# Design review: a minibinder against a DinB-like protein

A methionine on a loop marked the binding site on this target, a DinB-like domain-containing protein from Paenibacillus. The site also offered other nonpolar side chains, accessible backbone and an acidic edge.

Target sequence: MTYDTVSVIWDTIQERFYNMIQELTDDELSYGVGSATIGYMIRHNAEVEFLFADWYFGQELPADVEIRTSRGPSGDPNRYTSILEMLQLIQHSQDHIRQAMCTLPEQAWHVPMKSPMGTITPLQAVGRLLYHTSLHAGQIAFILKHTNPASISAKQQRSAPATLH

Starting minibinder, 76 residues: GMSREEIKRRIRRALERLEERGELSSANRNKVANWRWLFDRGDFEALEFFARRALSRFRYRPELFRELREVMRRYE

This is the structural model for those sequences.
Amino acid sequence: MTYDTVSVIWDTIQERFYNMIQELTDDELSYGVGSATIGYMIRHNAEVEFLFADWYFGQELPADVEIRTSRGPSGDPNRYTSILEMLQLIQHSQDHIRQAMCTLPEQAWHVPMKSPMGTITPLQAVGRLLYHTSLHAGQIAFILKHTNPASISAKQQRSAPATLH
Amino acid sequence: GMSREEIKRRIRRALERLEERGELSSANRNKVANWRWLFDRGDFEALEFFARRALSRFRYRPELFRELREVMRRYE
């Protein structure tokens, strides 16, 4: 079954992403460039999962989910700075898309579906979601590495040979 | 009763009427466009699954989609 194979790959990537997000603080969610913050990236990742569930899996947005990030990062860079809220949102979007995948009939996995983002199959849509999550994970890791000099200094104190030397 | 070709013609007409309604939200227009796409491809099993999943939801205003739901019941 297509879902059984896909879920193994999905879980491998999503568990790694979730574990990285668990390590973040409220302050770190405001890191980034202007409105393109870590908090924005986490929010956007979850919103794309809700949208793709609707577009490609026929599972409509939950009534309590608002799409805020479709036009890109904008506004107050502190808009998305609660790690507790972000973890709850990630859990909600993951539960939602997983239900959409596990309830999809086998033949429907290969039927092209149209959306504002193009015409692809649900199987291809999973590939795009995994790429999108991994892209933001890379962006988040890069921002963290280059924004917190105190964390870098603490690592240098503990492991001097790991620096320039 | 009604032939399969007559049922298909009625499904298409119901979809066309939905496409012409000016009060559909963007999300509803996208769903109707997909159902029309599935119909045109002959993917009627997928059409039934996706349309029934959406039509069971409160937010799609059941009164607007009543004709499509009735016609699809006869297709079974």
């Amino acid at each position: 079954m297509t879902y059984d194979t896909v879920s193994v790959i999905w879980d491998t990537i999503q568990e790694r992403f979730y574990n990285m997000i668990q390590e973040l603080t409220d302050d770190e969610l405001s890191y980034g460039v202007g409105s393109a913050t870590i908090g924005y990236m986490i929010r956007h990742n979850a919103e794309v999962e809700f949208l793709f569930a609707d577009w490609y899996f026929g599972q409509e947005l939950p009534a309590d989910v608002e799409i805020r990030t479709s036009r890109g990062p904008s506004g107050d860079p502190n808009r998305y700075t609660s790690i507790l809220e972000m973890l709850q949102l990630i859990q909600h979007s993951q539960d939602h898309i997983r239900q959409a995948m596990c309830t999809l009939p086998e033949q429907a996995w290969h039927v092209p579906m149209k959306s504002p983002m193009g015409t692809i199959t649900p199987l291809q849509a999973v590939g795009r979601l995994l790429y999108h999550t991994s892209l933001h994970a890379g962006q988040i890791a890069f921002i963290l590495k280059h924004t917190n000099p105190a964390s870098i200094s603490a690592k240098q104190q503990r492991s001097a040979p790991a620096t320039l030397h | 009763g009604m032939s399969r070709e007559e049922i298909k013609r009625r499904i298409r007409r119901a979809l066309e009427r939905l496409e012409e309604r000016g009060e559909l939200s963007s999300a509803n227009r996208n769903k109707v466009a997909n159902w029309r796409w599935l119909f045109d491809r002959g993917d009627f099993e997928a059409l039934e699954f996706f349309a029934r999943r959406a039509l069971s939801r409160f937010r799609y205003r059941p009164e607007l989609f009543r004709e499509l739901r009735e016609v699809m019941r006869r297709y079974e």

All structures and binding effects described here came from computational prediction, and none was measured at the bench.

At the start, binder helix 2 lay along the target loop carrying that methionine, M113, while helix 3 crossed target F57, G58 and L104. A script applied each set of mutations to the working design, meaning the best one so far. Throughout, a "position" always belongs to the binder.

## Helix 2 and the rim of the site

The first design changed K to Q at position 31, L to F at position 38 and R to G at position 59. The lysine had formed a salt bridge with target D54, the leucine had rested on M113, and the arginine had reached E60 and the L61 backbone. The set was predicted to weaken binding, and no reliable bound arrangement emerged. Losing the charge pair was one plausible cause.

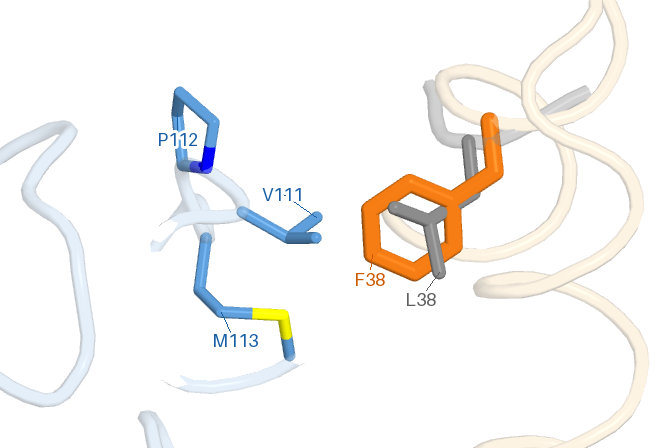
L to F at position 38 near target V111, P112 and M113, with the old side chain gray, the new one orange and target residues blue. Throughout, dashed lines are the polar contacts of just the one model drawn; the text follows the consensus of the predictions, so the two can differ.

Next came N to L at position 30, D to L at position 43 and F to Y at position 49. The asparagine had grazed target W55 and P116, the aspartate had brushed V111, and the phenylalanine had lain against L104 and P105. This variant outperformed the start in silico and became the working design. Binder L30 now covered target K114, S115 and P116, and binder L43 met target Q107 and V111. The tyrosine kept the ring contacts and added hydrogen bonds to target T103 and the F57 backbone. Broader nonpolar contact probably outweighed losses elsewhere, including the hydrogen bond from binder W37 to the target P112 backbone.

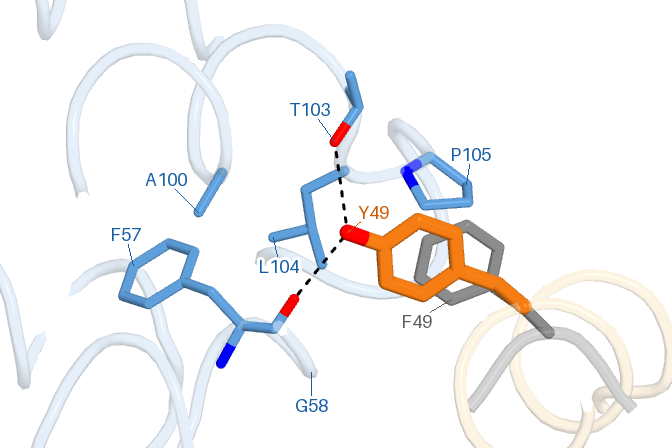
F to Y at position 49, with target F57, T103, L104 and P105.

## Helices 3 and 4

A to Y at position 46 was paired with Y to K at position 49. The alanine had sat against target A108, its backbone hydrogen-bonded to Q107, and the tyrosine had bridged F57 and T103. The pair was expected to hurt greatly, and the binder could not be placed with confidence. A ring may not have fitted in the alanine's space, and lysine was probably a poor partner for target L104 and P105.

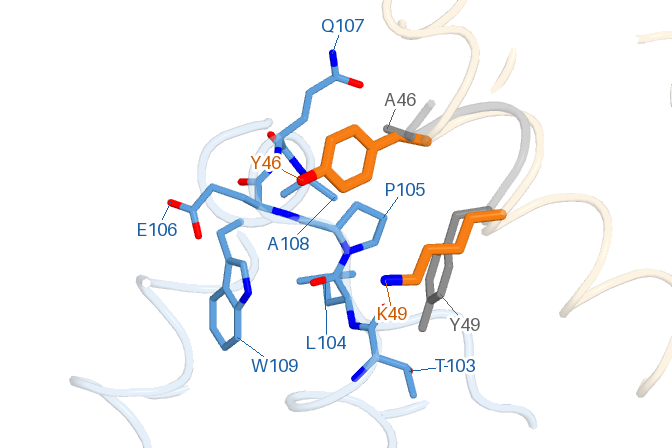
Y to K at position 49 and A to Y at position 46, overlaid on the earlier pose beside target T103 through W109.

Another design changed L to A at position 64, in helix 4, and E to R at position 76, at the chain's end. Neither residue had kept steady contact with the target. Together the mutations were predicted to boost binding, and both were carried forward. The replacements made no lasting contact either, so the interface did not explain the gain.

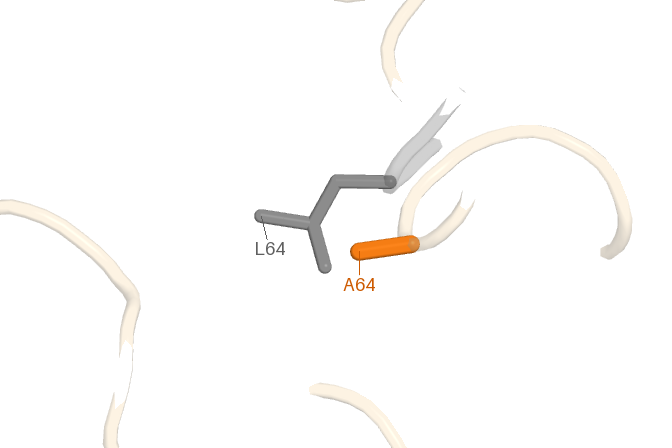
L to A at position 64, with no target residue near enough to draw.

## Along the target's loops

N to S at position 34 came with L to D at position 43 and R to W at position 53. The asparagine had lain on target M113 and K114 and bonded to the K114 backbone. The leucine had covered target Q107 and V111, and the arginine had hydrogen-bonded to Q59 and the G58 backbone. This design was expected to be a much weaker binder, and its placement was uncertain. Serine may have been too short, and tryptophan too rigid, to preserve those hydrogen bonds.

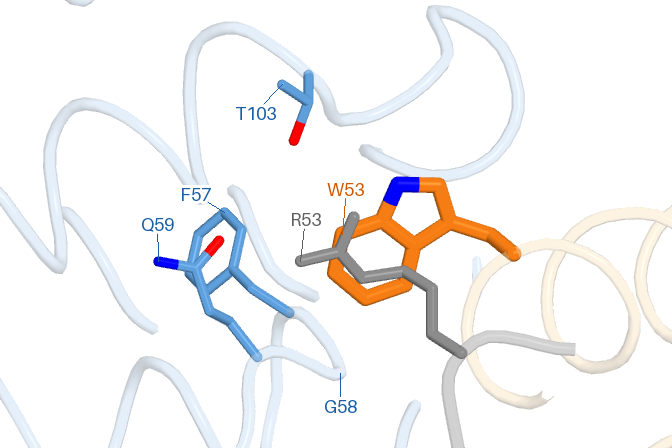
R to W at position 53, with target F57, G58, Q59 and T103.

W to F at position 37 accompanied Y to F at position 49. The tryptophan had only skimmed target V111 and P112, whereas the tyrosine had bonded to T103 and the F57 backbone. Predicted binding was essentially unchanged, and the working design stayed. Binder F37 settled onto target V111 and P112, while binder F49 kept the packing without the hydrogen bonds. Either the ring mattered more than its hydroxyl, or the two mutations offset each other.

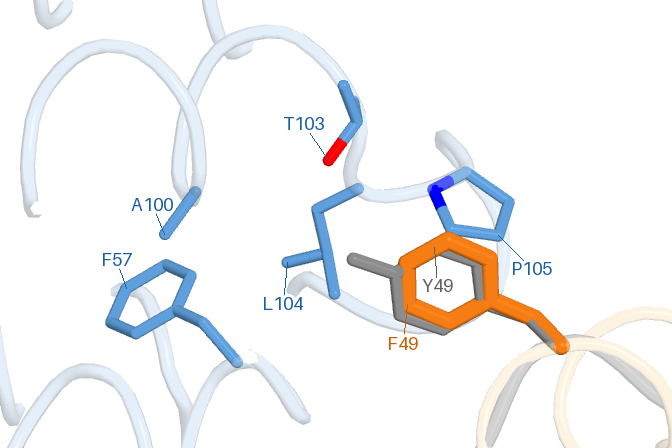
Y to F at position 49, with target F57, T103, L104 and P105.

The next mutations were L to F at position 30, L to H at position 43 and R to H at position 57. The leucines had covered target K114 through P116 and Q107 with V111, respectively, and the arginine had formed a salt bridge with E60. The combination was predicted to diminish binding sharply and gave no dependable complex. Flat rings may have fitted these surfaces less well than leucine did.

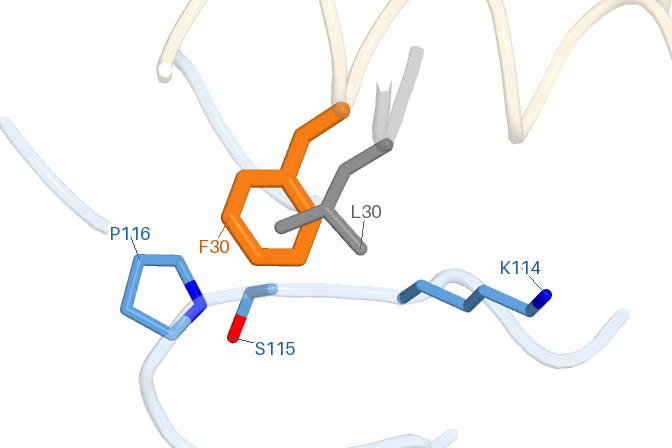
L to F at position 30, with target K114, S115 and P116.

## The nonpolar patch and its border

One design combined F to L at position 50, R to Y at position 53 and F to R at position 65. Binder F50 had nestled among target Y56, F57, G58, L104, A108 and M113. The arginine had bonded to target G58 and Q59, and binder F65 had made no steady contact. The variant underperformed badly in silico, with no convincing bound position. Leucine probably filled the patch less completely, though a charge at position 65 could also have disturbed the binder's fold.

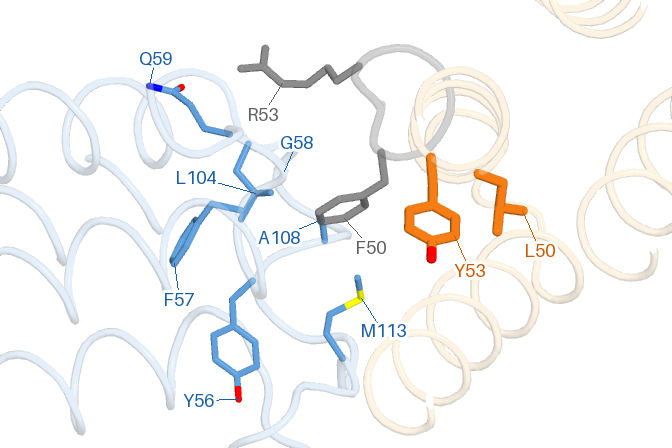
F to L at position 50 and R to Y at position 53, overlaid on the earlier pose with target F57, G58, Q59, L104 and M113.

L to Y at position 30, F to H at position 44 and Y to L at position 49 followed. The old residues had, in order, covered target K114 through P116, grazed Q107, and engaged F57 and T103 through P105. These mutations were expected to hurt severely and left the binding geometry unresolved. A bulkier position 30 and the lost ring at position 49 were both plausible causes.

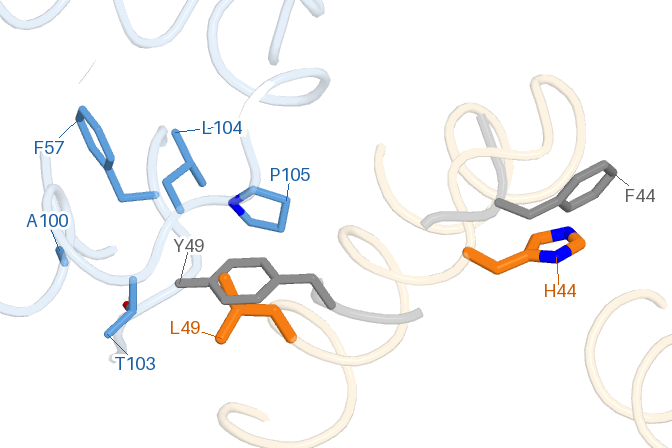
Y to L at position 49 and F to H at position 44, with target F57, T103, L104 and P105.

L to Y at position 43 was tried with F to Q at position 44. The leucine had rested on target Q107 and V111, and the phenylalanine had scarcely reached Q107. The pair performed about equally in silico and was not adopted. Both replacements kept those contacts, and the backbone of binder E45 gained a hydrogen bond to target Q107. This border appeared to tolerate some variety.

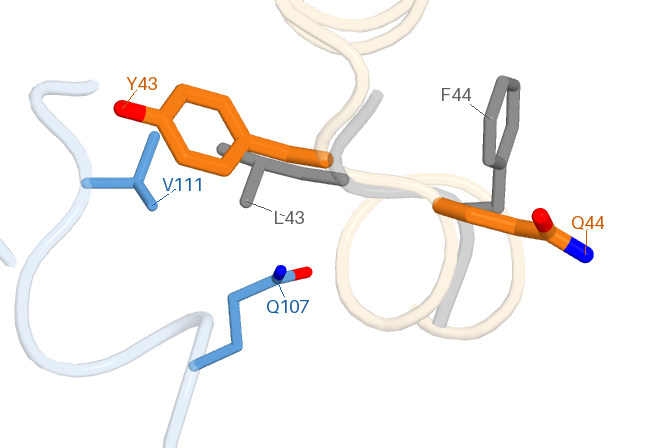
L to Y at position 43 and F to Q at position 44, with target Q107 and V111.

## The acidic edge

A further design changed K to L at position 31, N to Y at position 34 and E to R at position 45. The lysine had paired with target D54, the asparagine had bonded to the K114 backbone, and the glutamate had touched P105. The set was predicted to weaken binding greatly, and no trustworthy complex formed. Removing the salt bridge and backbone hydrogen bond together may have unseated helix 2.

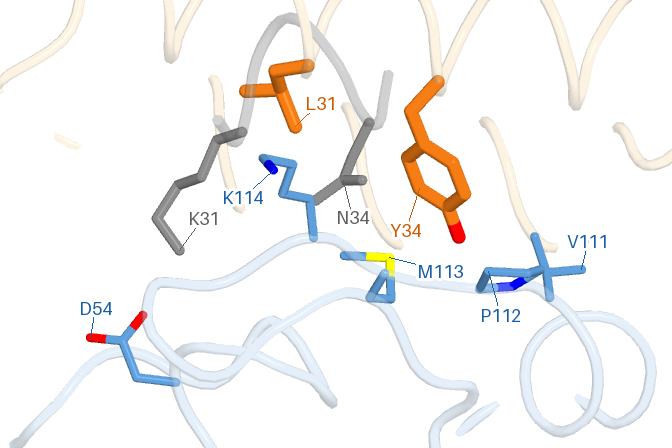
N to Y at position 34 and K to L at position 31, with target D54, M113 and K114.

A to E at position 27 came with W to Y at position 37 and R to S at position 57. The alanine had lacked a steady partner, the tryptophan had skimmed target V111 and P112, and the arginine had paired with E60. This was expected to be a stronger binder and became the working design. Binder E27 hydrogen-bonded to target W55, despite lying near the like charge of D54. The tyrosine leaned on target V111, and the serine hydrogen-bonded to E60. The new contacts may have repaid the lost salt bridge, although no single mutation could be credited.

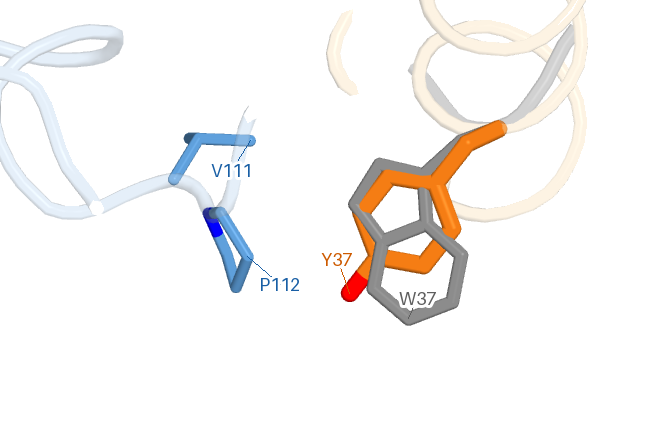
W to Y at position 37, with target V111 and P112.

## The face and flank of helix 3

K to N at position 31, Y to W at position 49 and F to I at position 50 were tested together. They replaced the partner of target D54, the ring beside T103, and the ring among F57, L104 and M113. The design underperformed by a wide margin in silico and had no well-defined placement. Shape probably mattered as well as hydrophobicity, although the missing salt bridge could also have contributed.

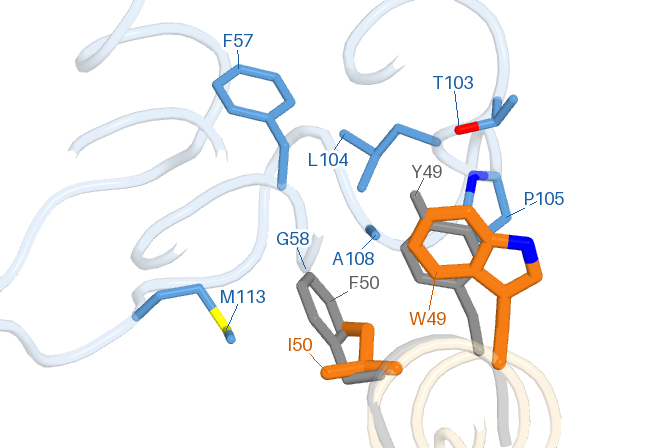
F to I at position 50 and Y to W at position 49, overlaid on the earlier pose with target F57, T103, L104 and M113.

Next were F to N at position 44, E to Y at position 45 and R to Q at position 53. The phenylalanine had brushed target Q107, the glutamate's backbone had bonded to it, and the arginine had bonded to G58 and Q59. The mutations were predicted to diminish binding steeply. The asparagine made no steady contact, but the tyrosine lay on target P105, Q107 and A108, and the glutamine hydrogen-bonded to D54. Binder R59 lost touch with target E60. These exchanges did not readily explain so large a drop.

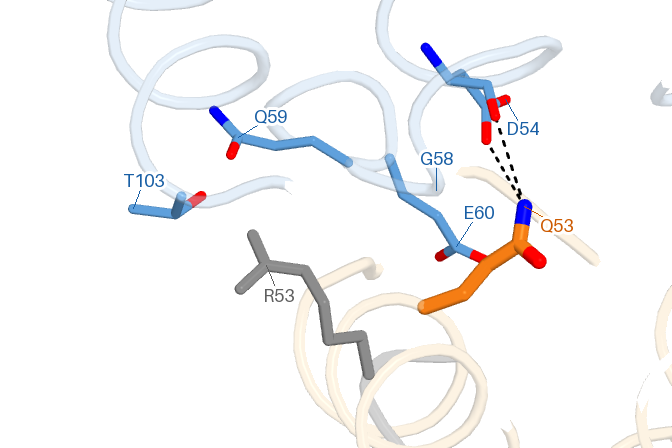
R to Q at position 53, with target D54, G58, Q59 and E60.

E to N at position 45, Y to Q at position 49 and S to H at position 57 replaced residues that had bonded to target Q107, to F57 and T103, and to E60, respectively. This was expected to be a weaker binder. The asparagine touched target P105, and the histidine reached E60 and the L61 backbone. The glutamine kept the bond to the target F57 backbone but no longer covered L104 or P105, suggesting that the ring's packing had been valuable.

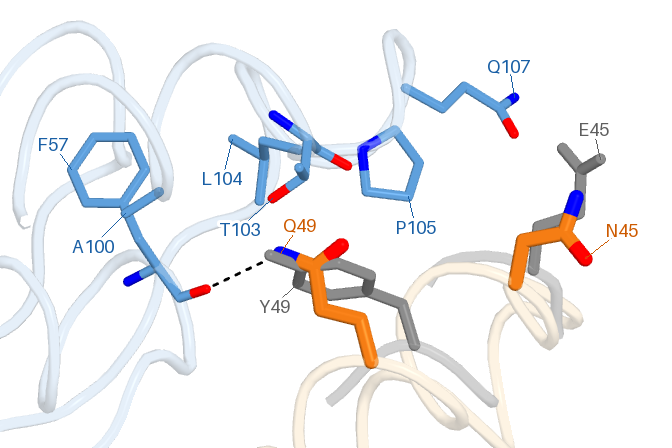
Y to Q at position 49 and E to N at position 45, with target F57, T103, P105 and Q107.

A to F at position 46 was paired with Y to M at position 49. The alanine had fitted against target Q107 and A108, and the tyrosine had spanned F57 and T103 through P105. The pair was expected to hurt substantially, and the model found no secure docking. Crowding at position 46 again seemed likely, but could not be separated from losing the tyrosine.

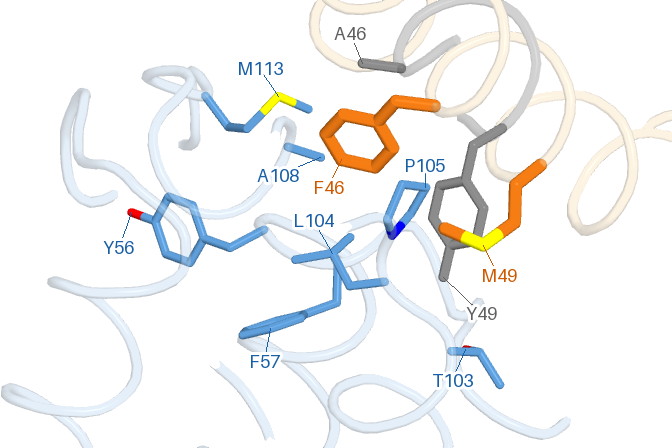
Y to M at position 49 and A to F at position 46, with target F57, L104, P105 and A108.

A to V at position 51 came with V to A at position 71, in helix 4. Neither original residue had steadily touched the target. The pair was predicted to strengthen binding and was kept. The replacements also stayed off the interface, but binder S56 and S57 gained backbone hydrogen bonds to target E60. Meanwhile binder F50 lost contact with target A108, as did binder R59 with target E60. Altered internal packing may have shifted helix 3.

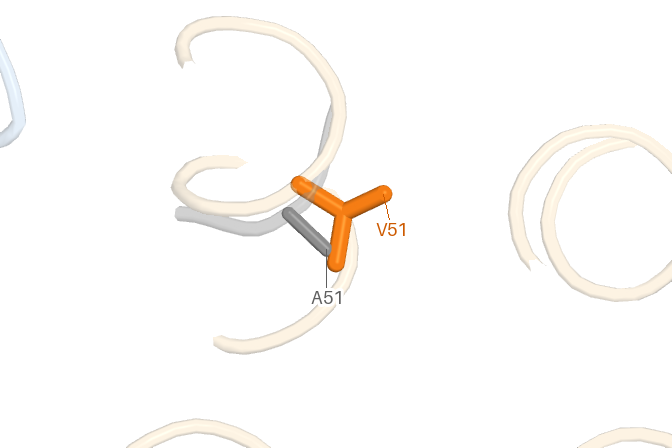
A to V at position 51, with no target residue near enough to draw.

## The whole interface

That design was the best overall and was expected to be a far stronger binder than the start, with a confidently modelled interface.

Final sequence: GMSREEIKRRIRRALERLEERGELSSENRLKVANWRYLFDRGLFEALEYFVRRALSSFRYRPEAFRELREAMRRYR

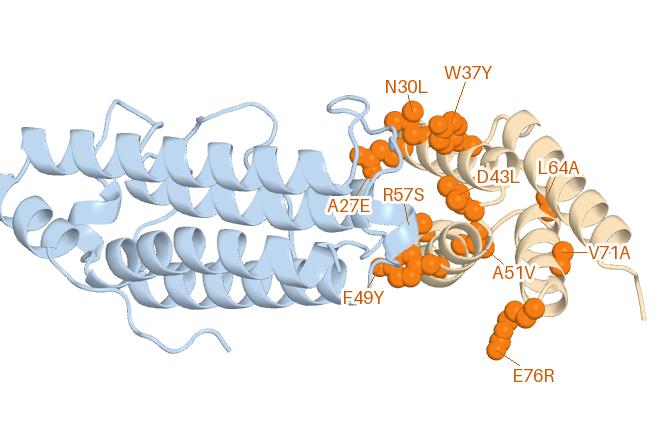
The final complex, with the target pale blue, the binder pale orange and side chains that differ from the start as orange spheres.

Because every design carried several mutations, the preferences of individual positions remained inferences. At the centre, the predictions favored phenylalanine at position 50 against target F57, L104 and M113, tyrosine or phenylalanine at position 49 over T103 through P105, and a small alanine at position 46 beside A108. Around these, they favored leucine at position 30 on target K114 through P116, and an aromatic ring at position 37 with leucine or tyrosine at position 43 on V111.

The favored polar contacts were lysine at position 31 with target D54, asparagine at position 34 with the K114 backbone, and arginine at position 53 with G58 and Q59. Glutamate at position 27 suited target W55, and serine at position 57 sufficed for E60. Mutations away from the interface also improved predicted binding. The predictions disfavored designs that put a large ring at position 30 or 46, moved position 49 away from tyrosine or phenylalanine, or replaced binder K31, N34, F50 or R53.